A minibinder against a Streptococcus equi transcriptional regulator

The target is a transcriptional regulator encoded in the ATPase CF(0) region of Streptococcus equi, or possibly one domain of it.

Target sequence: MAFFDYSQALKVGQIDIKNARLKAGKTQKELAKLIGVTKQTIINYEKGTTEPSWDRLQEIATALNVDIDTLFPYNILGEKKRL

The starting binder is a helical protein of 94 residues: SRRRLSSRRIKEIIEELRRQGITDRDELRRRARRRLEREFPGVWRRTPSEIYDELEEEARRRGSESELGEFLNLLFLVMPYLAIALMAYGARRQ

Computed backbone of the complex, before any changes:
């Protein structure tokens, strides 16, 4: 039974909405429109000053046409993804 | 009234689903998500921090804080990215 190492949780649990948005070719305004929030809300999500709900994270992934794992820049082994 | 989040109850739900012979992880994840929304209406409209804080408070209230780690291990098998997000918020609190 392998399990996730808590010592890496801060790294592996990082969420990077900005990078995913830029790779999808969307502006903050376009993403905001797609998920029904203000542009400022997207800015705050990207700065880390406002935390999105779990549903909101799923909506962002859907709007960018990616799986939710794309919002996490590190894999479960703590290695930065190359995509 | 709205049911409070309980790691013990969520663990029971996940184990029940696994006993039904569901071996496909995507199907188990999908069913767990639906069942948890039904059992805890509005759970997915909360942030990972809010979910973690409620689970920790309930575990502390019951004197069962050690069970939270076991629960996160089980959750990781079913919903790994949610589990990772919860663990990250918990680690920040230390």
């Amino acid at each position: 039974m392998a399990f996730f190492d808590y010592s890496q949780a801060l790294k592996v649990g990082q969420i990077d909405i900005k990078n995913a948005r830029l790779k999808a070719g969307k502006t903050q305004k376009e993403l905001a429109k797609l998920i029904g929030v203000t542009k400022q809300t997207i800015i705050n999500y990207e700065k880390g000053t406002t935390e999105p709900s779990w549903d909101r994270l799923q909506e962002i992934a859907t709007a960018l046409n990616v799986d939710i794992d794309t919002l996490f820049p590190y894999n479960i082994l703590g290695e930065k993804k190359r995509l | 009234s709205r049911r409070r989040l309980s790691s013990r109850r969520i663990k029971e739900i996940i184990e029940e689903l696994r006993r039904q012979g569901i071996t496909d992880r995507d199907e188990l994840r999908r069913r767990a998500r639906r069942r948890l929304e039904r059992e805890f209406p509005g759970v997915w409209r909360r942030t990972p921090s809010e979910i973690y804080d409620e689970l920790e408070e309930e575990a502390r209230r019951r004197g069962s804080e050690s069970e939270l780690g076991e629960f996160l291990n089980l959750l990781f098998l079913v919903m790994p990215y949610l589990a990772i997000a919860l663990m990250a918020y918990g680690a920040r609190r230390q």

The site combines a greasy patch (Phe4, Tyr6, Leu10, Val12, Phe72 and Ile76) with a stretch from Glu51 to Asp55, where Trp54 lies among acidic side chains and accessible backbone. Every change below is in the binder, and the residues it touches are the target's. All structures are computed, and effects on binding are estimated from them rather than measured.

The first step changes Phe76 to Trp and Leu82 to Met. Phe76 rests against the target's Phe4 and Ile76, and Leu82 against Trp54. Predicted affinity is lower, and the start remains the running best. The variant cannot be placed reliably, so one can only suspect that these nonpolar contacts depend on shape.

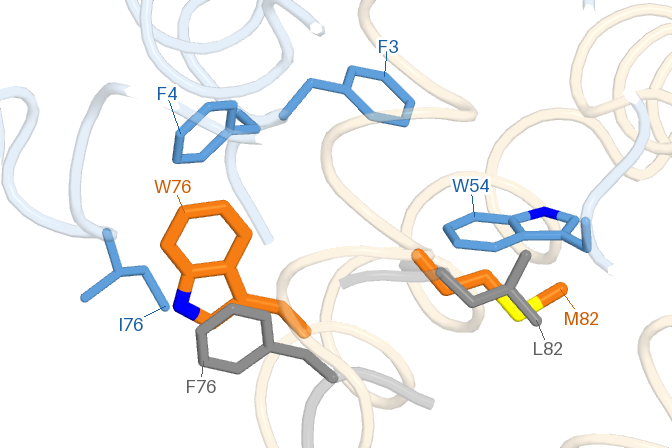
Phe76 to Trp and Leu82 to Met near target Phe4, Trp54 and Ile76, with old side chains gray, new ones orange and target residues blue. Only one of the repeated predictions is pictured each time, with dashes for its possible hydrogen bonds; the text goes by what most predictions agree on, which may be fewer bonds.

The next step changes Ser49 to Asp, Phe76 to Met and Ala91 to Gln. Ser49 hydrogen-bonds to Glu51, Phe76 meets Phe4 and Ile76, and Ala91 touches Leu10. The result is a large predicted loss, with no dependable binding mode. An acid beside Glu51 and a polar group beside Leu10 are both plausible costs.

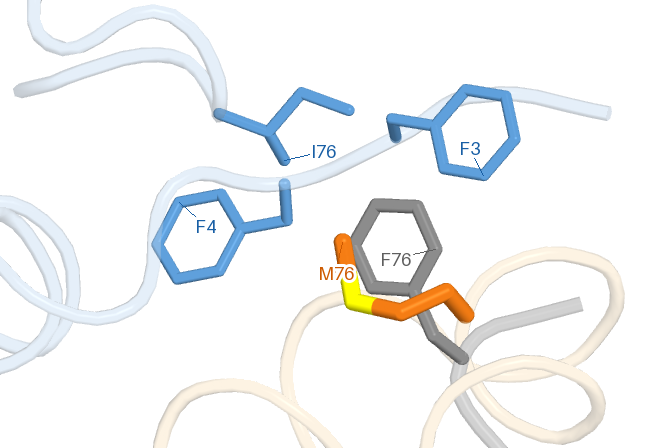
Phe76 to Met beside target Phe3, Phe4 and Ile76.

Then come Asn73 to Glu and Tyr81 to Arg. Asn73 grazes Phe3, while Tyr81 lies against Asp69 and Phe72. Predicted affinity is essentially unchanged, and neither change is kept. Glu73 touches Met1. Arg81 contacts Trp54 and Phe72, forms a salt bridge with Asp69 and hydrogen-bonds to the backbone of Val12 and Tyr74. It also approaches the target's Lys81, whose like charge may offset these additions.

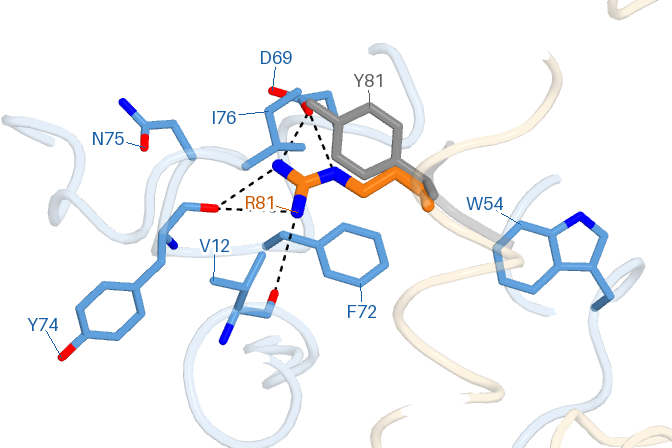
Tyr81 to Arg among target Val12, Trp54, Asp69, Phe72 and Tyr74.

Arg33 to Tyr is tried with Ala91 to Ile. Arg33 forms a salt bridge with Asp55, and Ala91 touches Leu10. The modelled interface improves, and this design becomes the running best. Tyr33 lies against Gln58, and Ile91 offers Leu10 a larger hydrocarbon surface. The binder's Trp44 and Pro48 gain contacts with Trp54, and its Asn73 bonds to Tyr6. Added nonpolar contact probably helps, though the credit cannot be divided.

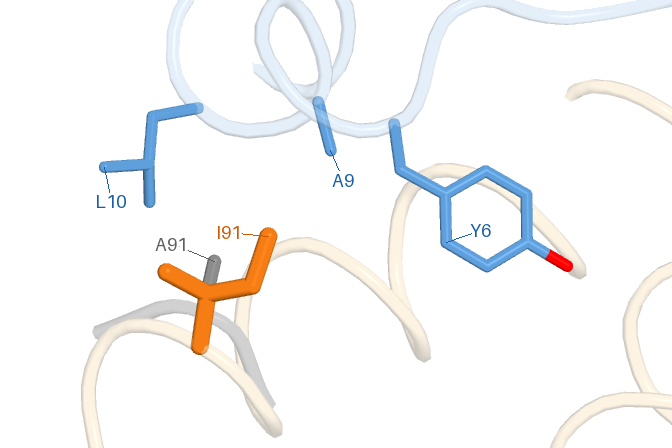
Ala91 to Ile beside target Tyr6, Ala9 and Leu10.

The following step changes Trp44 to Phe, Leu74 to Ile and Tyr81 to Met. Trp44 touches Trp54 and Asp55 and pairs with their backbone. Leu74 has no lasting partner, and Tyr81 meets Asp69, Phe72 and Ile76. There is a predicted gain, and all three changes enter the running best. Phe44 keeps the backbone bonds and the Trp54 contact, Ile74 stays out of the interface, and Met81 reaches Trp54, Ile68, Asp69 and Phe72. The binder's Tyr33 now bonds to Asp55, while its Asn73 loses Tyr6 and its Phe76 loses Phe4. The smaller ring at 44 may fit better, but no change is isolated.

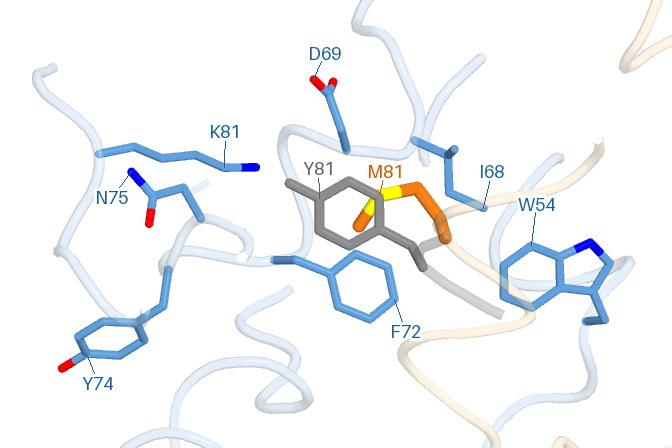
Tyr81 to Met among target Trp54, Ile68, Asp69 and Phe72.

Tyr33 to Lys and Ile84 to Phe alter a hydrogen bond to Asp55 and a contact with Val12, respectively. Predicted affinity is much lower. Yet Lys33 forms a salt bridge with Asp55, and Phe84 spreads across Val12, Gly13, Phe72, Asn75 and Ile76. The binder's Glu37 comes close to Asp55, so repulsion may contribute, but the contacts do not account for so large a loss.

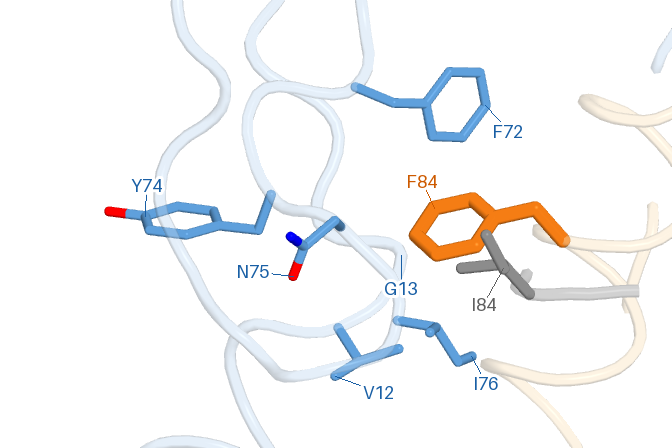
Ile84 to Phe near target Val12, Gly13, Phe72, Asn75 and Ile76.

The next pair is Arg45 to Lys and Pro48 to Leu. Arg45 only brushes Ser53 and Asp55, and Pro48 sits against Glu51. The modelled interface deteriorates. Lys45 gains a salt bridge with Asp55 and Leu48 makes a backbone hydrogen bond to Glu51, but the binder's Thr47 leaves Pro52 and Ser53. Proline restricts the backbone and may be holding the adjoining loop in place.

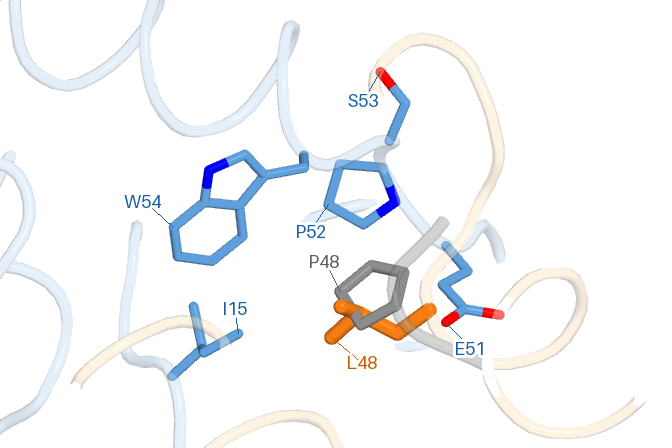
Pro48 to Leu beside the target stretch from Glu51 to Trp54.

Phe44 to His is combined with Arg92 to Lys. Phe44 touches Trp54 and pairs with the backbone there and at Asp55, while Arg92 leans on Leu10. The pair is expected to reduce affinity sharply, and the binder's position becomes uncertain. A smaller, more polar ring may be a poorer partner for Trp54.

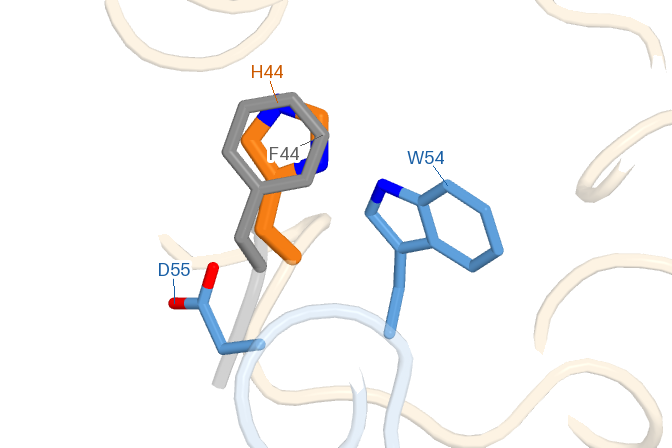
Phe44 to His beside target Trp54 and Asp55.

Another step changes Met81 to Phe and Leu82 to Met. Both old residues touch Trp54, and Met81 also meets Ile68, Asp69 and Phe72. A large predicted loss follows. Met82 stays on Trp54, whereas Phe81 trades Trp54 and Ile68 for Ile76. The binder's Thr47 loses its hydrogen bond to Glu51 and its contacts with Pro52 and Ser53. That loosening may explain the result, and Met82 has now appeared in two losing designs.

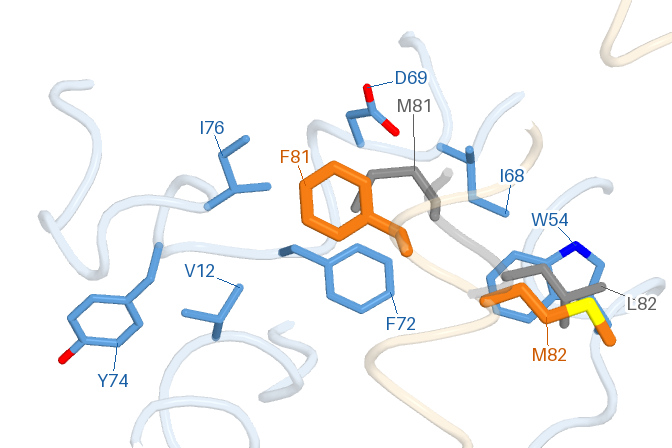
Met81 to Phe and Leu82 to Met near target Trp54, Asp69, Phe72 and Ile76.

Pro48 to Asp and Leu82 to Gln replace residues that rest on Glu51 and Trp54, respectively. Predicted affinity falls steeply, and no trustworthy complex emerges. Asp48 would give up proline's rigidity and bring negative charge toward Glu51, while Gln82 would set an amide against a nonpolar ring.

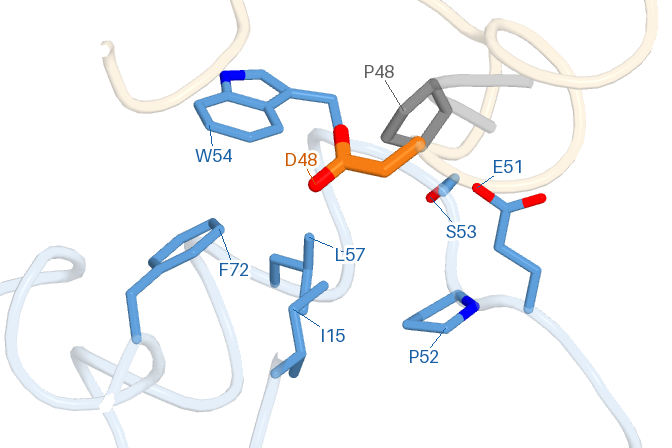
Pro48 to Asp, overlaid on the earlier design's pose, near target Glu51, Pro52 and Trp54.

Next are Arg45 to Gln, Thr47 to Asn and Ile91 to Tyr. Arg45 skims Ser53 and Asp55. Thr47 hydrogen-bonds to Glu51 and lies along Pro52 and Ser53, and Ile91, in this model, touches Phe4 and Ala9. The modelled interface deteriorates badly, leaving the binding mode unresolved. Asparagine may fail to reproduce threonine's compact mix of hydroxyl and methyl, or tyrosine may be too bulky at 91.

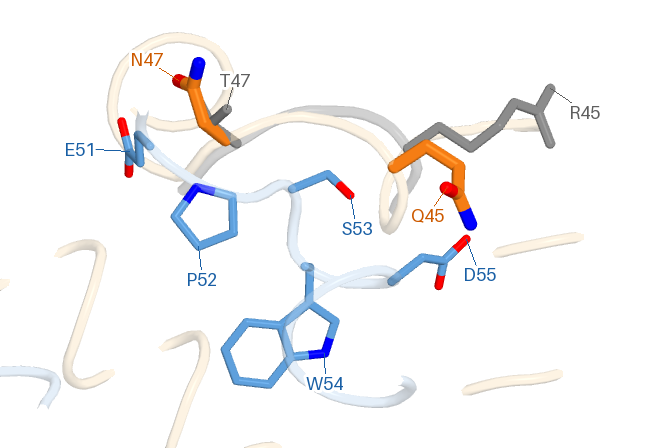
Thr47 to Asn and Arg45 to Gln, overlaid on the earlier design's pose, along target Glu51 to Asp55.

Tyr33 to Arg restores the starting residue and is paired with Phe76 to Asp. Tyr33 bonds to Asp55, and Phe76 touches the target's Ile76. The predicted loss is large, and the binder cannot be docked with certainty. Since arginine at 33 is compatible with the starting complex, the likelier cause is a carboxylate facing the greasy patch.

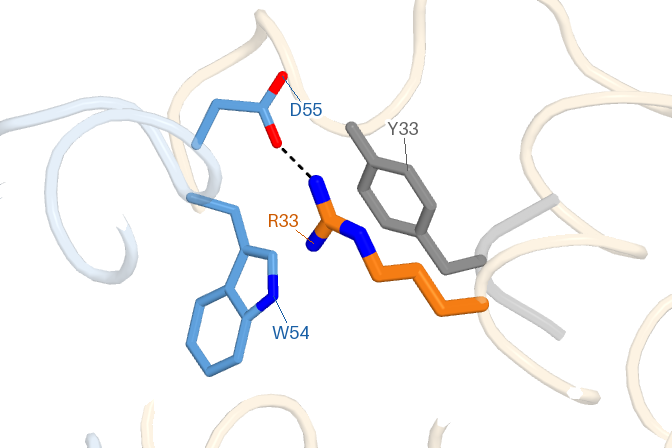
Tyr33 to Arg beside target Trp54 and Asp55.

Arg45 to Tyr and Ala85 to Phe put rings at two positions. Arg45 has only glancing contact with Ser53 and Asp55, and Ala85 sits against Phe72. These changes are expected to reduce affinity greatly, and they yield no reliable pose. If a methyl group already reaches Phe72, there may be no room for a ring.

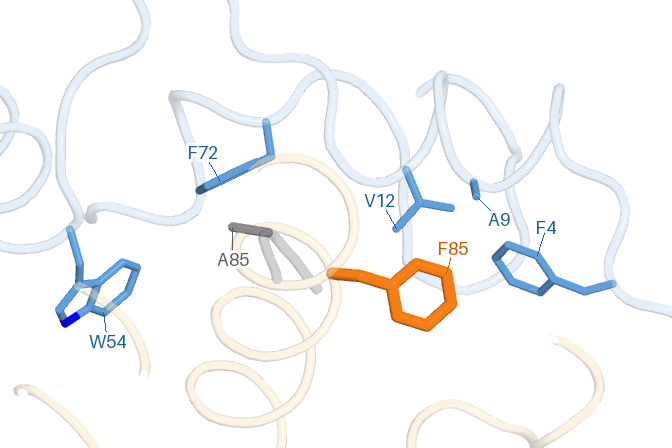
Ala85 to Phe near target Val12, Trp54 and Phe72.

Phe44 to Val comes with Met81 to Leu. Both old side chains touch Trp54, and Met81 extends to Ile68, Asp69 and Phe72. Predicted affinity is far lower, with the arrangement of the complex in doubt. The replacements are nonpolar but shorter and branched, and may fall short of their partners.

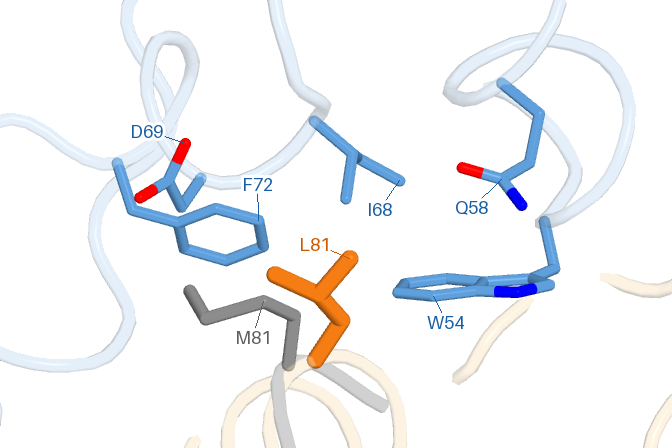
Met81 to Leu, overlaid on the earlier design's pose, among target Trp54, Ile68, Asp69 and Phe72.

Met81 to Ile is tested with Ile84 to Val. Met81 spans Trp54, Ile68, Asp69 and Phe72, and Ile84 touches Val12. This brings a large predicted loss. Ile81 keeps its partners except Ile68, while Val84 keeps Val12 and adds Phe4. Reduced reach may matter, but such modest shifts explain little of the drop.

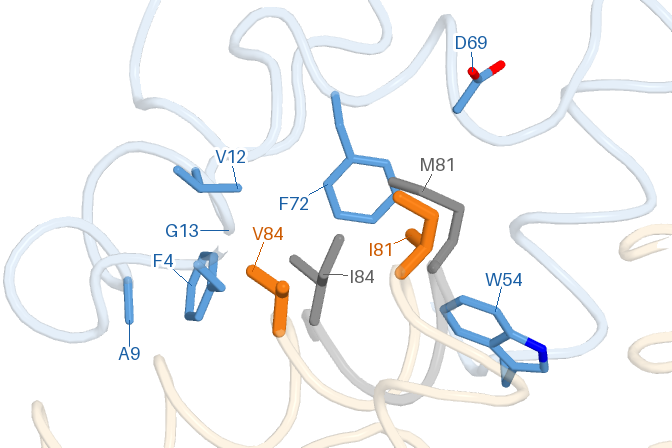
Met81 to Ile and Ile84 to Val near target Phe4, Val12, Trp54, Asp69 and Phe72.

Phe44 to Leu and Arg46 to Gln both lie in the loop that pairs with the target's backbone. Phe44 bonds to Trp54 and Asp55 and touches Trp54, and Arg46 bonds to Trp54. The modelled interface deteriorates severely. Gln46 keeps its bond, but Leu44 retains only the one to Asp55. The binder's Tyr33 moves from Asp55 to Trp54, and its Thr47 leaves Pro52. A large ring at 44 seems to help seat this loop.

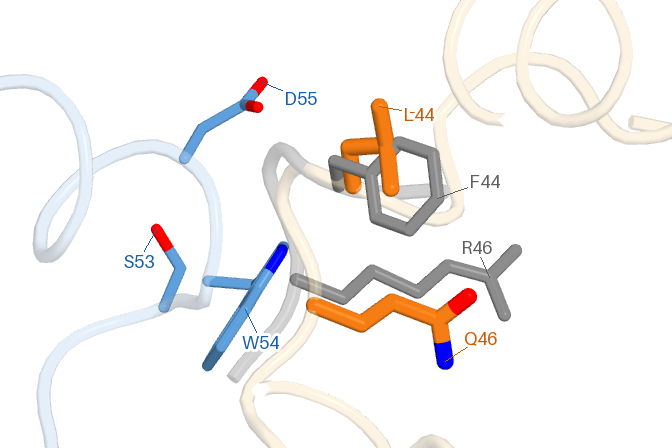
Phe44 to Leu and Arg46 to Gln beside target Ser53, Trp54 and Asp55.

A further step changes Met81 to Tyr, its starting identity, and Gly90 to Ala. Met81 touches Trp54, Ile68, Asp69 and Phe72, while Gly90 has no persistent partner. Predicted affinity is higher, and both changes are kept. Tyr81 meets Asp69, Phe72 and Ile76 and hydrogen-bonds to the target's Lys81, which phenylalanine's side chain could not do. The binder's Asn73 regains Tyr6 and its Phe76 regains Phe4, although its Asp26 nears the like-charged Asp67. Ala90 stays clear of the target but may steady its helix. Tyrosine and methionine at 81 each appear in a gain, always alongside other changes, so their order is unsettled.

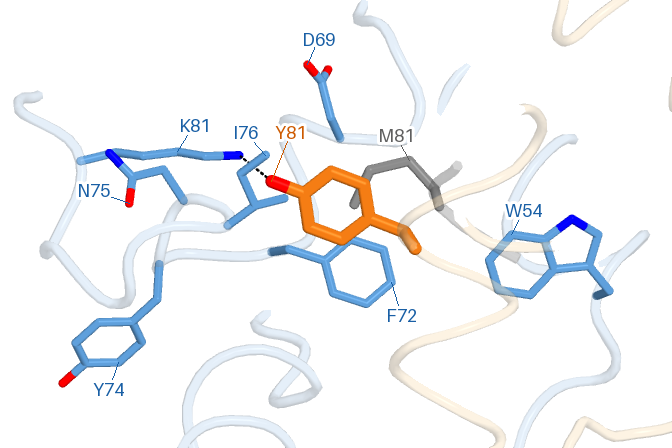
Met81 to Tyr among target Asp69, Phe72, Ile76 and Lys81.

This design is the overall best, with a confidently modelled interface and a large predicted gain over the start. It carries Arg33 to Tyr, Trp44 to Phe, Leu74 to Ile, Gly90 to Ala and Ala91 to Ile.

Final sequence: SRRRLSSRRIKEIIEELRRQGITDRDELRRRAYRRLEREFPGVFRRTPSEIYDELEEEARRRGSESELGEFLNILFLVMPYLAIALMAYAIRRQ

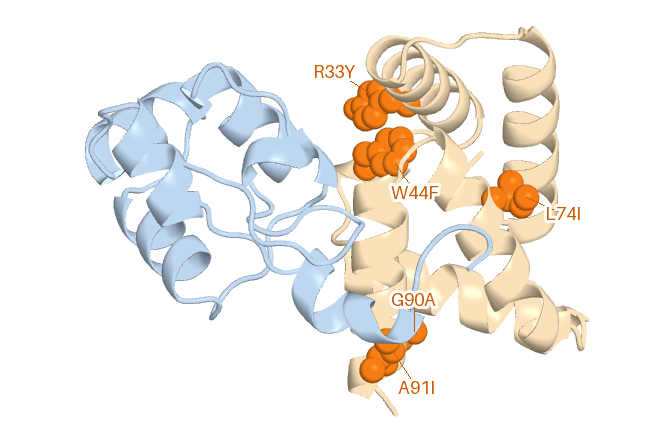
The final complex, with the target pale blue, the binder pale orange and side chains that differ from the start as orange spheres.

The predictions favor a binder that holds both parts of the site, though every step mixes changes and single-position preferences remain inferences. Along the target's Glu51 to Asp55, they favor backbone pairing from binder positions 44 and 46, a large nonpolar ring at 44, and Thr47, Pro48 and Ser49 against Glu51. Asp55 is best met by a neutral Tyr33, and Trp54 by Leu82.

On the greasy patch, they favor the binder's Phe76, Ile84 and Ile91, a small residue at 85, and a side chain with reach at 81, such as tyrosine or methionine. They disfavor acids beside Glu51, polar groups on nonpolar contacts, smaller residues at 44, branched aliphatic residues at 81 and rings at 84 or 85. A new salt bridge to Asp55 is no guarantee of higher predicted affinity.